The target is an amino acid ABC transporter substrate-binding protein from Pseudoalteromonas. Its site combines polar and charged helical surfaces with strands and loops that carry several aromatic and aliphatic side chains.

Target sequence: MRFFVVFALAIITWASSATEVRFCYEDKHAPPFIHEAGQTMPDSNPGITIEIVKQLDGLLEYVDITYTRKPWSRCLHELQNGKVDAVVASYRKSREAFMAYPKKADGGIDNQYAINRIGSCLLKSKTNKAEITLDTPVELAIPRGYAIREGLPKQFAVFETDSLENAIALVEQDLLDATVGLCQIGNMPVTLSPPFDKLEALYPPIEISFGFMAFSKQFYQNYPEKTWQVWRASQQVDLDQMYKNYLDAQLFHPDKQ

The starting binder is a nanobody (VHH): QWQLVESGGGLVQAGGSLRLSCTASGFSISKTNSGWYRQTAGNEREWVAWIDIFGDTTYADSVKGRFTISRDNAKNTVYLQMNSLKPEDTAVYYCAAVFPLGPHVGSTEYWGQGTPVTVSS

Co-folded model of the target and the binder:
Amino acid sequence: MRFFVVFALAIITWASSATEVRFCYEDKHAPPFIHEAGQTMPDSNPGITIEIVKQLDGLLEYVDITYTRKPWSRCLHELQNGKVDAVVASYRKSREAFMAYPKKADGGIDNQYAINRIGSCLLKSKTNKAEITLDTPVELAIPRGYAIREGLPKQFAVFETDSLENAIALVEQDLLDATVGLCQIGNMPVTLSPPFDKLEALYPPIEISFGFMAFSKQFYQNYPEKTWQVWRASQQVDLDQMYKNYLDAQLFHPDKQ
Amino acid sequence: QWQLVESGGGLVQAGGSLRLSCTASGFSISKTNSGWYRQTAGNEREWVAWIDIFGDTTYADSVKGRFTISRDNAKNTVYLQMNSLKPEDTAVYYCAAVFPLGPHVGSTEYWGQGTPVTVSS
């Protein structure tokens, strides 16, 4: 009787220490980050973002990450209401209203805990022979709602378009000089995916953004130590090697076939 | 060209009410997450209230129960009903909107020009 009680106490103690993290991610194909559309995780090759989150989960003894797929707007809604606990998202000031991000002592965002570093480049027509540099006049096509960074050269002129397709078409037809799109992850150039595949990127990127495992305010308030364990675990993952292996290994093939 | 234009600010006595409006032009507010921030001189903008594309709302603790955010998609307008106003609510109130384009896509934050609110004791 005493030996069964000791065994049951050890089991109970071990089981009660794990905290669930309900992770939500988008239901759309967004290579190389998220693969395949749908409400479930694919059996294989779910995208590099999911592979990284799985690595974090495997490093954490006292955290159990569970996965759901929903429209991005629904993930944000449920995070805001505390129905899910975490997403992967780039830092933006407006997201601080309902997301916790890792901060330095001075209140600034601590990019050492980022799990994504995303570079955006000027994208031009492959056939355009005009010189395009930061020192030349550039007519820039930007779809409505897309980010434009402060500090563009004064000789750049921004032309807002009704859609992404319209921006790409104007650039492809040499009617405007460039648009902006994803060209780099970490330090690695990436192959342009449709609809950008008819353009070419001009390096280096004009903008770098950082993505994090971001938590609901409610989860962070209830479990600040476990939240920090997740953020610190990102430093135990060789993110550069994971991105390199993923991009080199044909696991990421949006244009394959 | 896009715009966010705030209105409805002014002078009010403590305990009073104001309704702020934020009207979007050049894009549909219904496709954005939007809300209100406020700023006092020499300080950073402070989040006040937020409404998502599904109509769900969140509030800063300092205004919870006194302020209500709402959206009228037909008028392309976001409202902030401010009741039981306190002198501490004195600030310039800014409307903001963001398209929820995705976790990996940079999207701009649209900001209005601000509307001043003064709450006298």

Residues are numbered sequentially along each chain, without an antibody scheme. All structures and changes in binding are predictions rather than measurements. Each mutant is made from, and compared with, the running best, initially the starting nanobody.

Thr108Arg, in CDR3, is predicted to strengthen binding and is carried forward. Arginine keeps threonine's backbone hydrogen bond to target Gly145, packs against that residue and adds a salt bridge to target Glu160. Its length and charge probably let it engage an acid beyond threonine's reach.

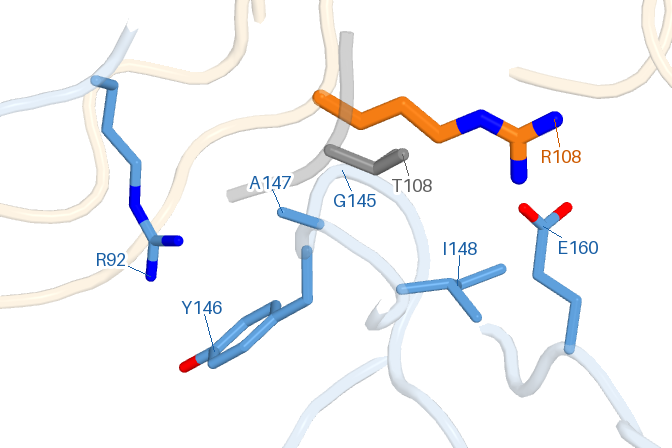
Thr108Arg (old side chain gray, new orange) beside target Gly145, Tyr146 and Glu160 (blue). Only one of the repeated predictions is pictured each time, with dashes for its possible hydrogen bonds; the text goes by what most predictions agree on, which may be fewer bonds.

The CDR3 mutant with Val105Asp and Glu109Gln is expected to be a weaker binder and is dropped. The original residues rest against target Tyr146 and Ser94, respectively. The mutant cannot be placed reliably, so its contacts are unknown, though a charge may suit the aromatic ring poorly.

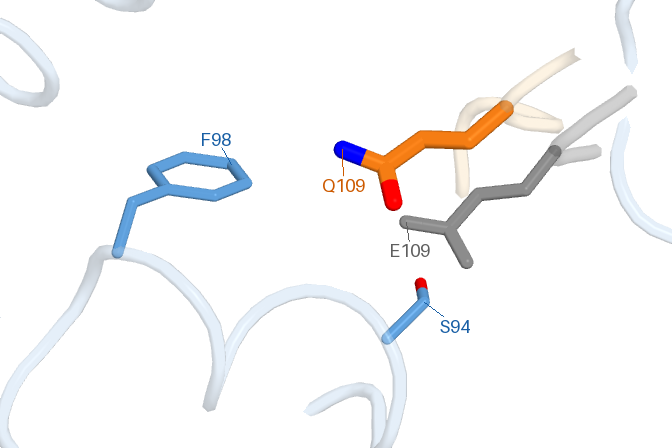
Glu109Gln with target Ser94 and Phe98.

With Asp56Ser in CDR2, predicted binding is much stronger, and this mutant becomes the running best. Aspartate's salt bridge to target Arg74 and contact with His77 give way to hydrogen bonds with target Gln80 and Asn81. Binder Tyr37 also gains contacts with target Lys93 and Ser94, while CDR3 loses some. A small, neutral side chain may let the whole nanobody settle more favorably.

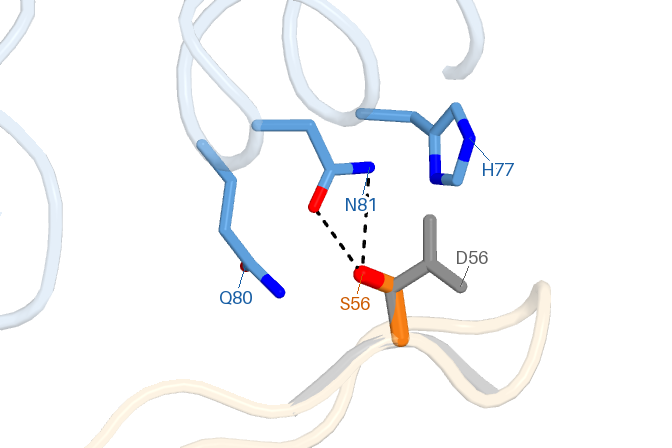
Asp56Ser near target His77, Gln80 and Asn81, with the old binder overlaid on the new pose.

Ser56Arg, at the same position, is predicted to destabilize the complex greatly, so serine stays. No dependable pose emerges to show what replaces serine's hydrogen bonds. A long, positive side chain may crowd this helix or be repelled by target Arg74.

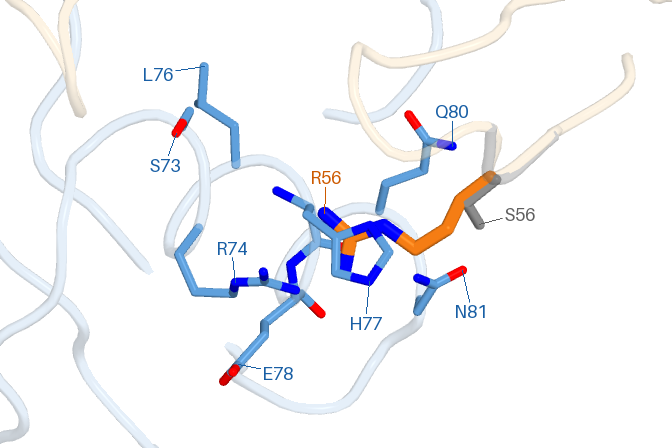
Ser56Arg overlaid on the earlier pose, near target Arg74, His77, Gln80 and Asn81.

Ser107Lys in CDR3 is predicted to weaken binding sharply and is rejected. Serine's backbone hydrogen-bonds to target Arg92, whereas the mutant's placement is uncertain. Added bulk and positive charge near target Arg92 and Lys93 are plausible causes.

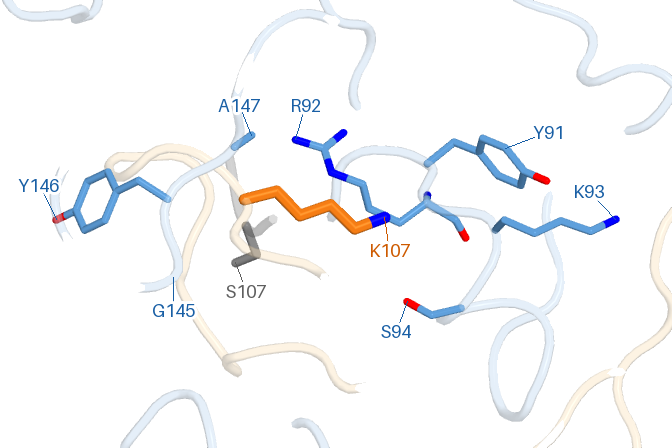
Ser107Lys overlaid on the earlier pose, near target Arg92, Lys93 and Tyr146.

Together, Val105Gln and Arg108Ser give weaker predicted binding, and neither is kept. Glutamine loses valine's contact with target Tyr146 and finds no lasting partner. Serine touches target Ala147 but gives up arginine's Glu160 salt bridge and broader packing from Gly145 to Ile148. Either loss could account for the result.

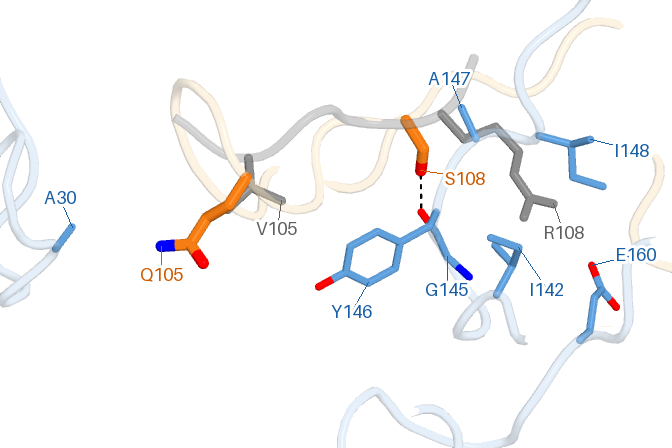
Val105Gln and Arg108Ser with target Gly145 to Ile148 and Glu160.

Val105Ile with Ser107Asp is predicted to stabilize the complex, and both enter the running best. Isoleucine keeps the contact with target Tyr146 and adds a backbone hydrogen bond to Ala147. Aspartate trades serine's bond to target Arg92 for a hydrogen bond to Trp72 and a salt bridge to Arg95. An acid appears to suit this basic patch, consistent with the lysine result, though the two mutations' contributions cannot be separated.

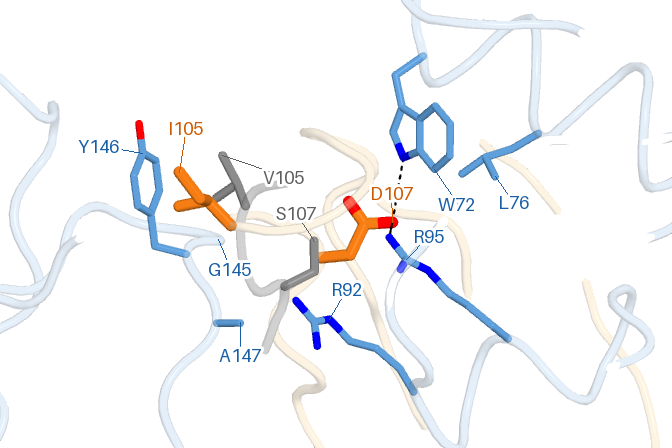
Val105Ile and Ser107Asp with target Trp72, Arg95, Tyr146 and Ala147.

The mutant combining Phe54Val in CDR2 and Pro100Phe in CDR3 is expected to be a much weaker binder and is discarded. Binder Phe54 lies against target Ser73, Arg74 and His77, and binder Pro100 against Ser73. The mutant has no reliable modelled pose; lost aromatic surface or a reshaped CDR3 could be responsible.

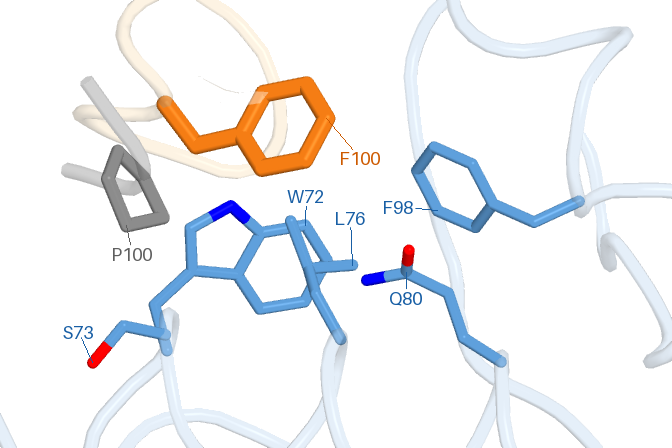
Pro100Phe near target Trp72, Ser73 and Leu76.

For Asn33Asp in CDR1, predicted binding is much weaker, and asparagine is retained. Both residues only graze target Leu76, and aspartate also brushes Gln80, which hardly explains so large an effect. It may be indirect, since binder Tyr37 and Ser56 lose hydrogen bonds to the target.

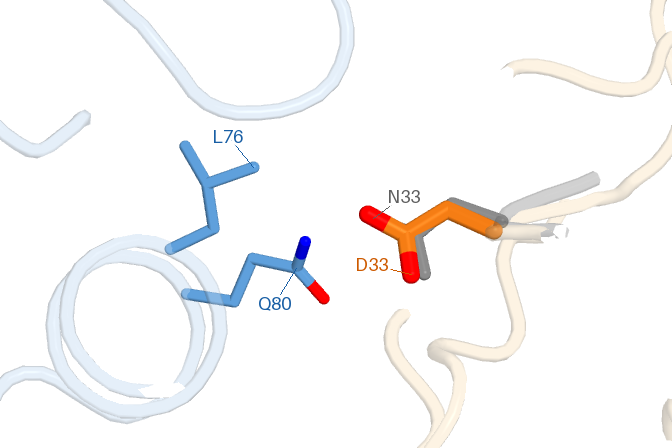
Asn33Asp with target Leu76 and Gln80.

Asp107Gly with Arg108Ser is predicted to destabilize the complex substantially, leaving the running best unchanged. Glycine's backbone bonds to target Arg92, and serine contacts target Gly145 and Tyr146. These interactions apparently cannot replace the lost salt bridges to target Arg95 and Glu160.

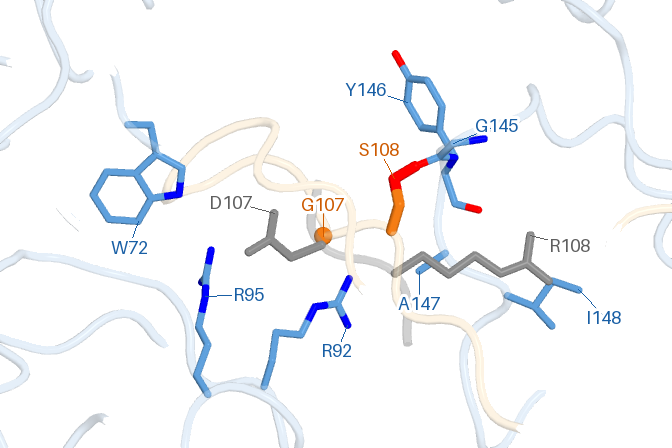
Asp107Gly and Arg108Ser with target Arg92, Arg95, Gly145 and Tyr146.

In CDR3, Gly102Trp and Arg108Lys are jointly predicted to weaken binding and are set aside. Tryptophan reaches target Gly145, Tyr146 and Leu164 but forfeits glycine's backbone bonds to Trp72 and Arg95, and neighboring binder residues lose packing. Lysine, although positive, does not reproduce the salt bridge to target Glu160.

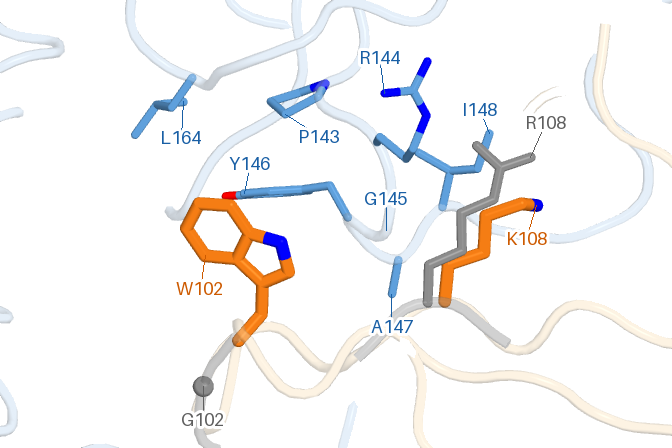
Gly102Trp and Arg108Lys with target Gly145, Tyr146 and Leu164.

Gly106Asp, in the same loop, yields weaker predicted binding and is not adopted. A backbone bond to target Arg92 is exchanged for hydrogen bonds to target Ala147 and Ser209, but the new carboxylate lies close to target Glu207. Repulsion, along with contacts lost at binder Gly102 and Pro103, may outweigh the gains.

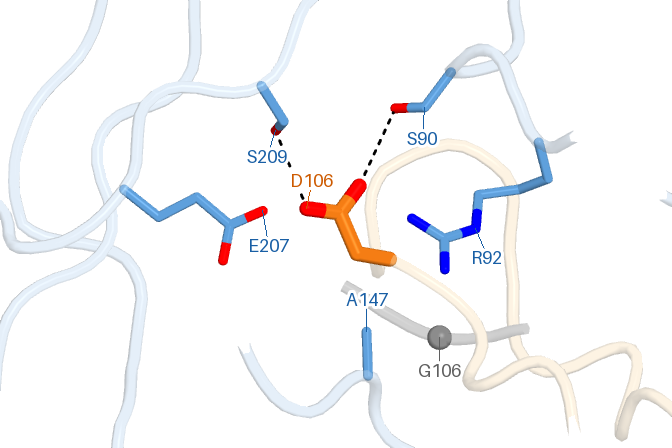
Gly106Asp near target Arg92, Ala147, Glu207 and Ser209, with the old binder overlaid on the new pose.

The mutant carrying His104Phe and Ile105Leu is expected to be a stronger binder and becomes the running best. Phenylalanine gives up histidine's hydrogen bond to target Ser90, still lies against Phe33 and Ile118, and contacts Val88 instead of Ala89. Leucine keeps the backbone bond to target Ala147 and shifts its packing from Tyr146 to Leu182. The pair probably fits this hydrophobic surface better.

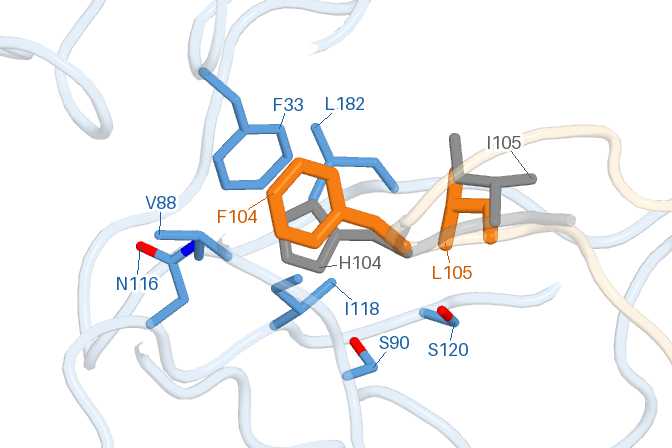
His104Phe and Ile105Leu with target Phe33, Val88, Ile118 and Leu182.

Phe99Ser with Phe104His, both in CDR3, is predicted to destabilize the complex, so the phenylalanines remain. Serine scarcely reaches target Gly145, whereas the ring covers both Arg144 and Gly145. Histidine regains its bond to target Ser90 but loses Val88. Reduced packing at either position could be the cause.

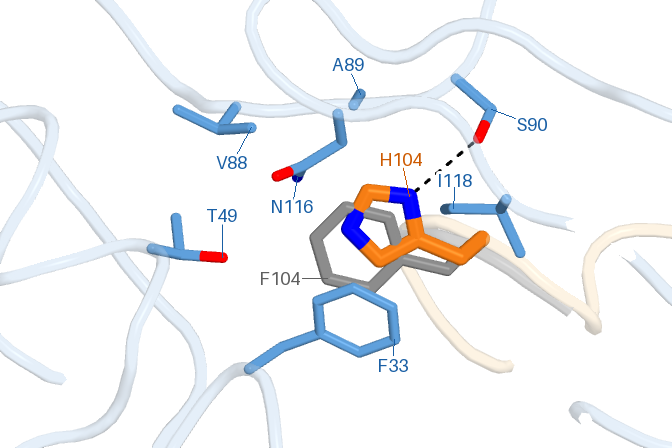
Phe104His with target Phe33, Val88, Ser90 and Ile118.

Gly26Asn in CDR1 is predicted to weaken binding and is dropped. Glycine only skims target Arg144, and asparagine makes no persistent contact, so there is no clear local explanation. Farther away, binder Phe99 and Leu101 lose contact with target Gly145, although other contacts form.

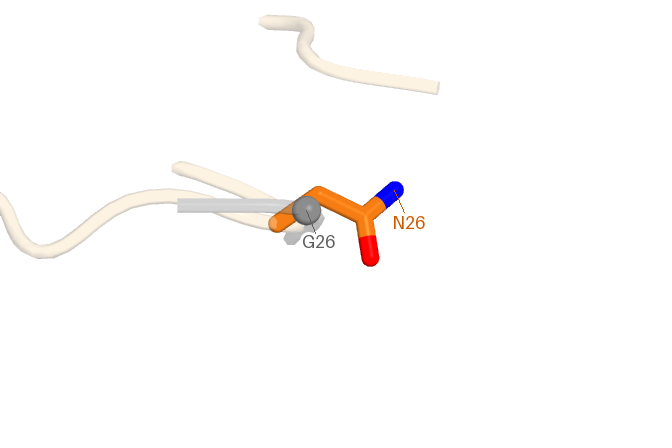
Gly26Asn, with no target residue close enough to draw.

With Thr58Tyr in CDR2, predicted binding is far weaker, and threonine stays. Tyrosine preserves the packing against target Gln80 and adds hydrogen bonds to His77 and Asn81. However, binder Tyr37 and Arg45 lose their bonds to target Lys93, and binder Asp52 its packing against His77. The larger ring may gain locally by displacing the rest of the nanobody.

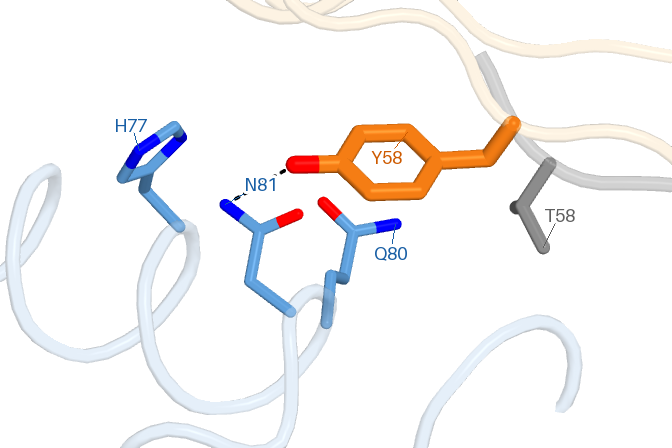
Thr58Tyr with target His77, Gln80 and Asn81.

The best design overall carries Asp56Ser, His104Phe, Val105Leu, Ser107Asp and Thr108Arg. It is expected to be a much stronger binder than the starting nanobody, and its interface is predicted with confidence.

Final sequence: QWQLVESGGGLVQAGGSLRLSCTASGFSISKTNSGWYRQTAGNEREWVAWIDIFGSTTYADSVKGRFTISRDNAKNTVYLQMNSLKPEDTAVYYCAAVFPLGPFLGDREYWGQGTPVTVSS

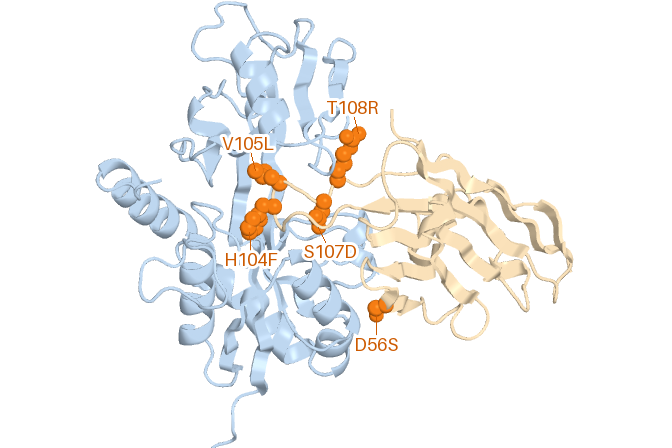
The final complex, with the target pale blue, the binder pale orange and side chains that differ from the start as orange spheres.

Against this target, the predictions favor an interface carried largely by CDR3. Its charges complement the site, with binder Asp107 facing target Arg95 and binder Arg108 reaching target Glu160. They also favor an aromatic residue at binder position 104 against target Phe33, Val88 and Ile118, an aliphatic residue at 105, phenylalanine at 99, and glycines at 102 and 106 that bond through their backbones. Among these, only Arg108 and Gly106 are directly supported by single mutations.

Along the target helix from Ser73 to Asn81, the favored CDR2 keeps Phe54 and has small, neutral, polar residues at 56 and 58. Binder framework residues Tyr37, Glu44 and Arg45 add support at target Lys93. The predictions argue against bulky residues at binder positions 56 and 58, lysine at 107, aspartate at 33 or 106, asparagine at 26, and probably polar residues at 105. New local contacts are best avoided when they come at the cost of the wider fit.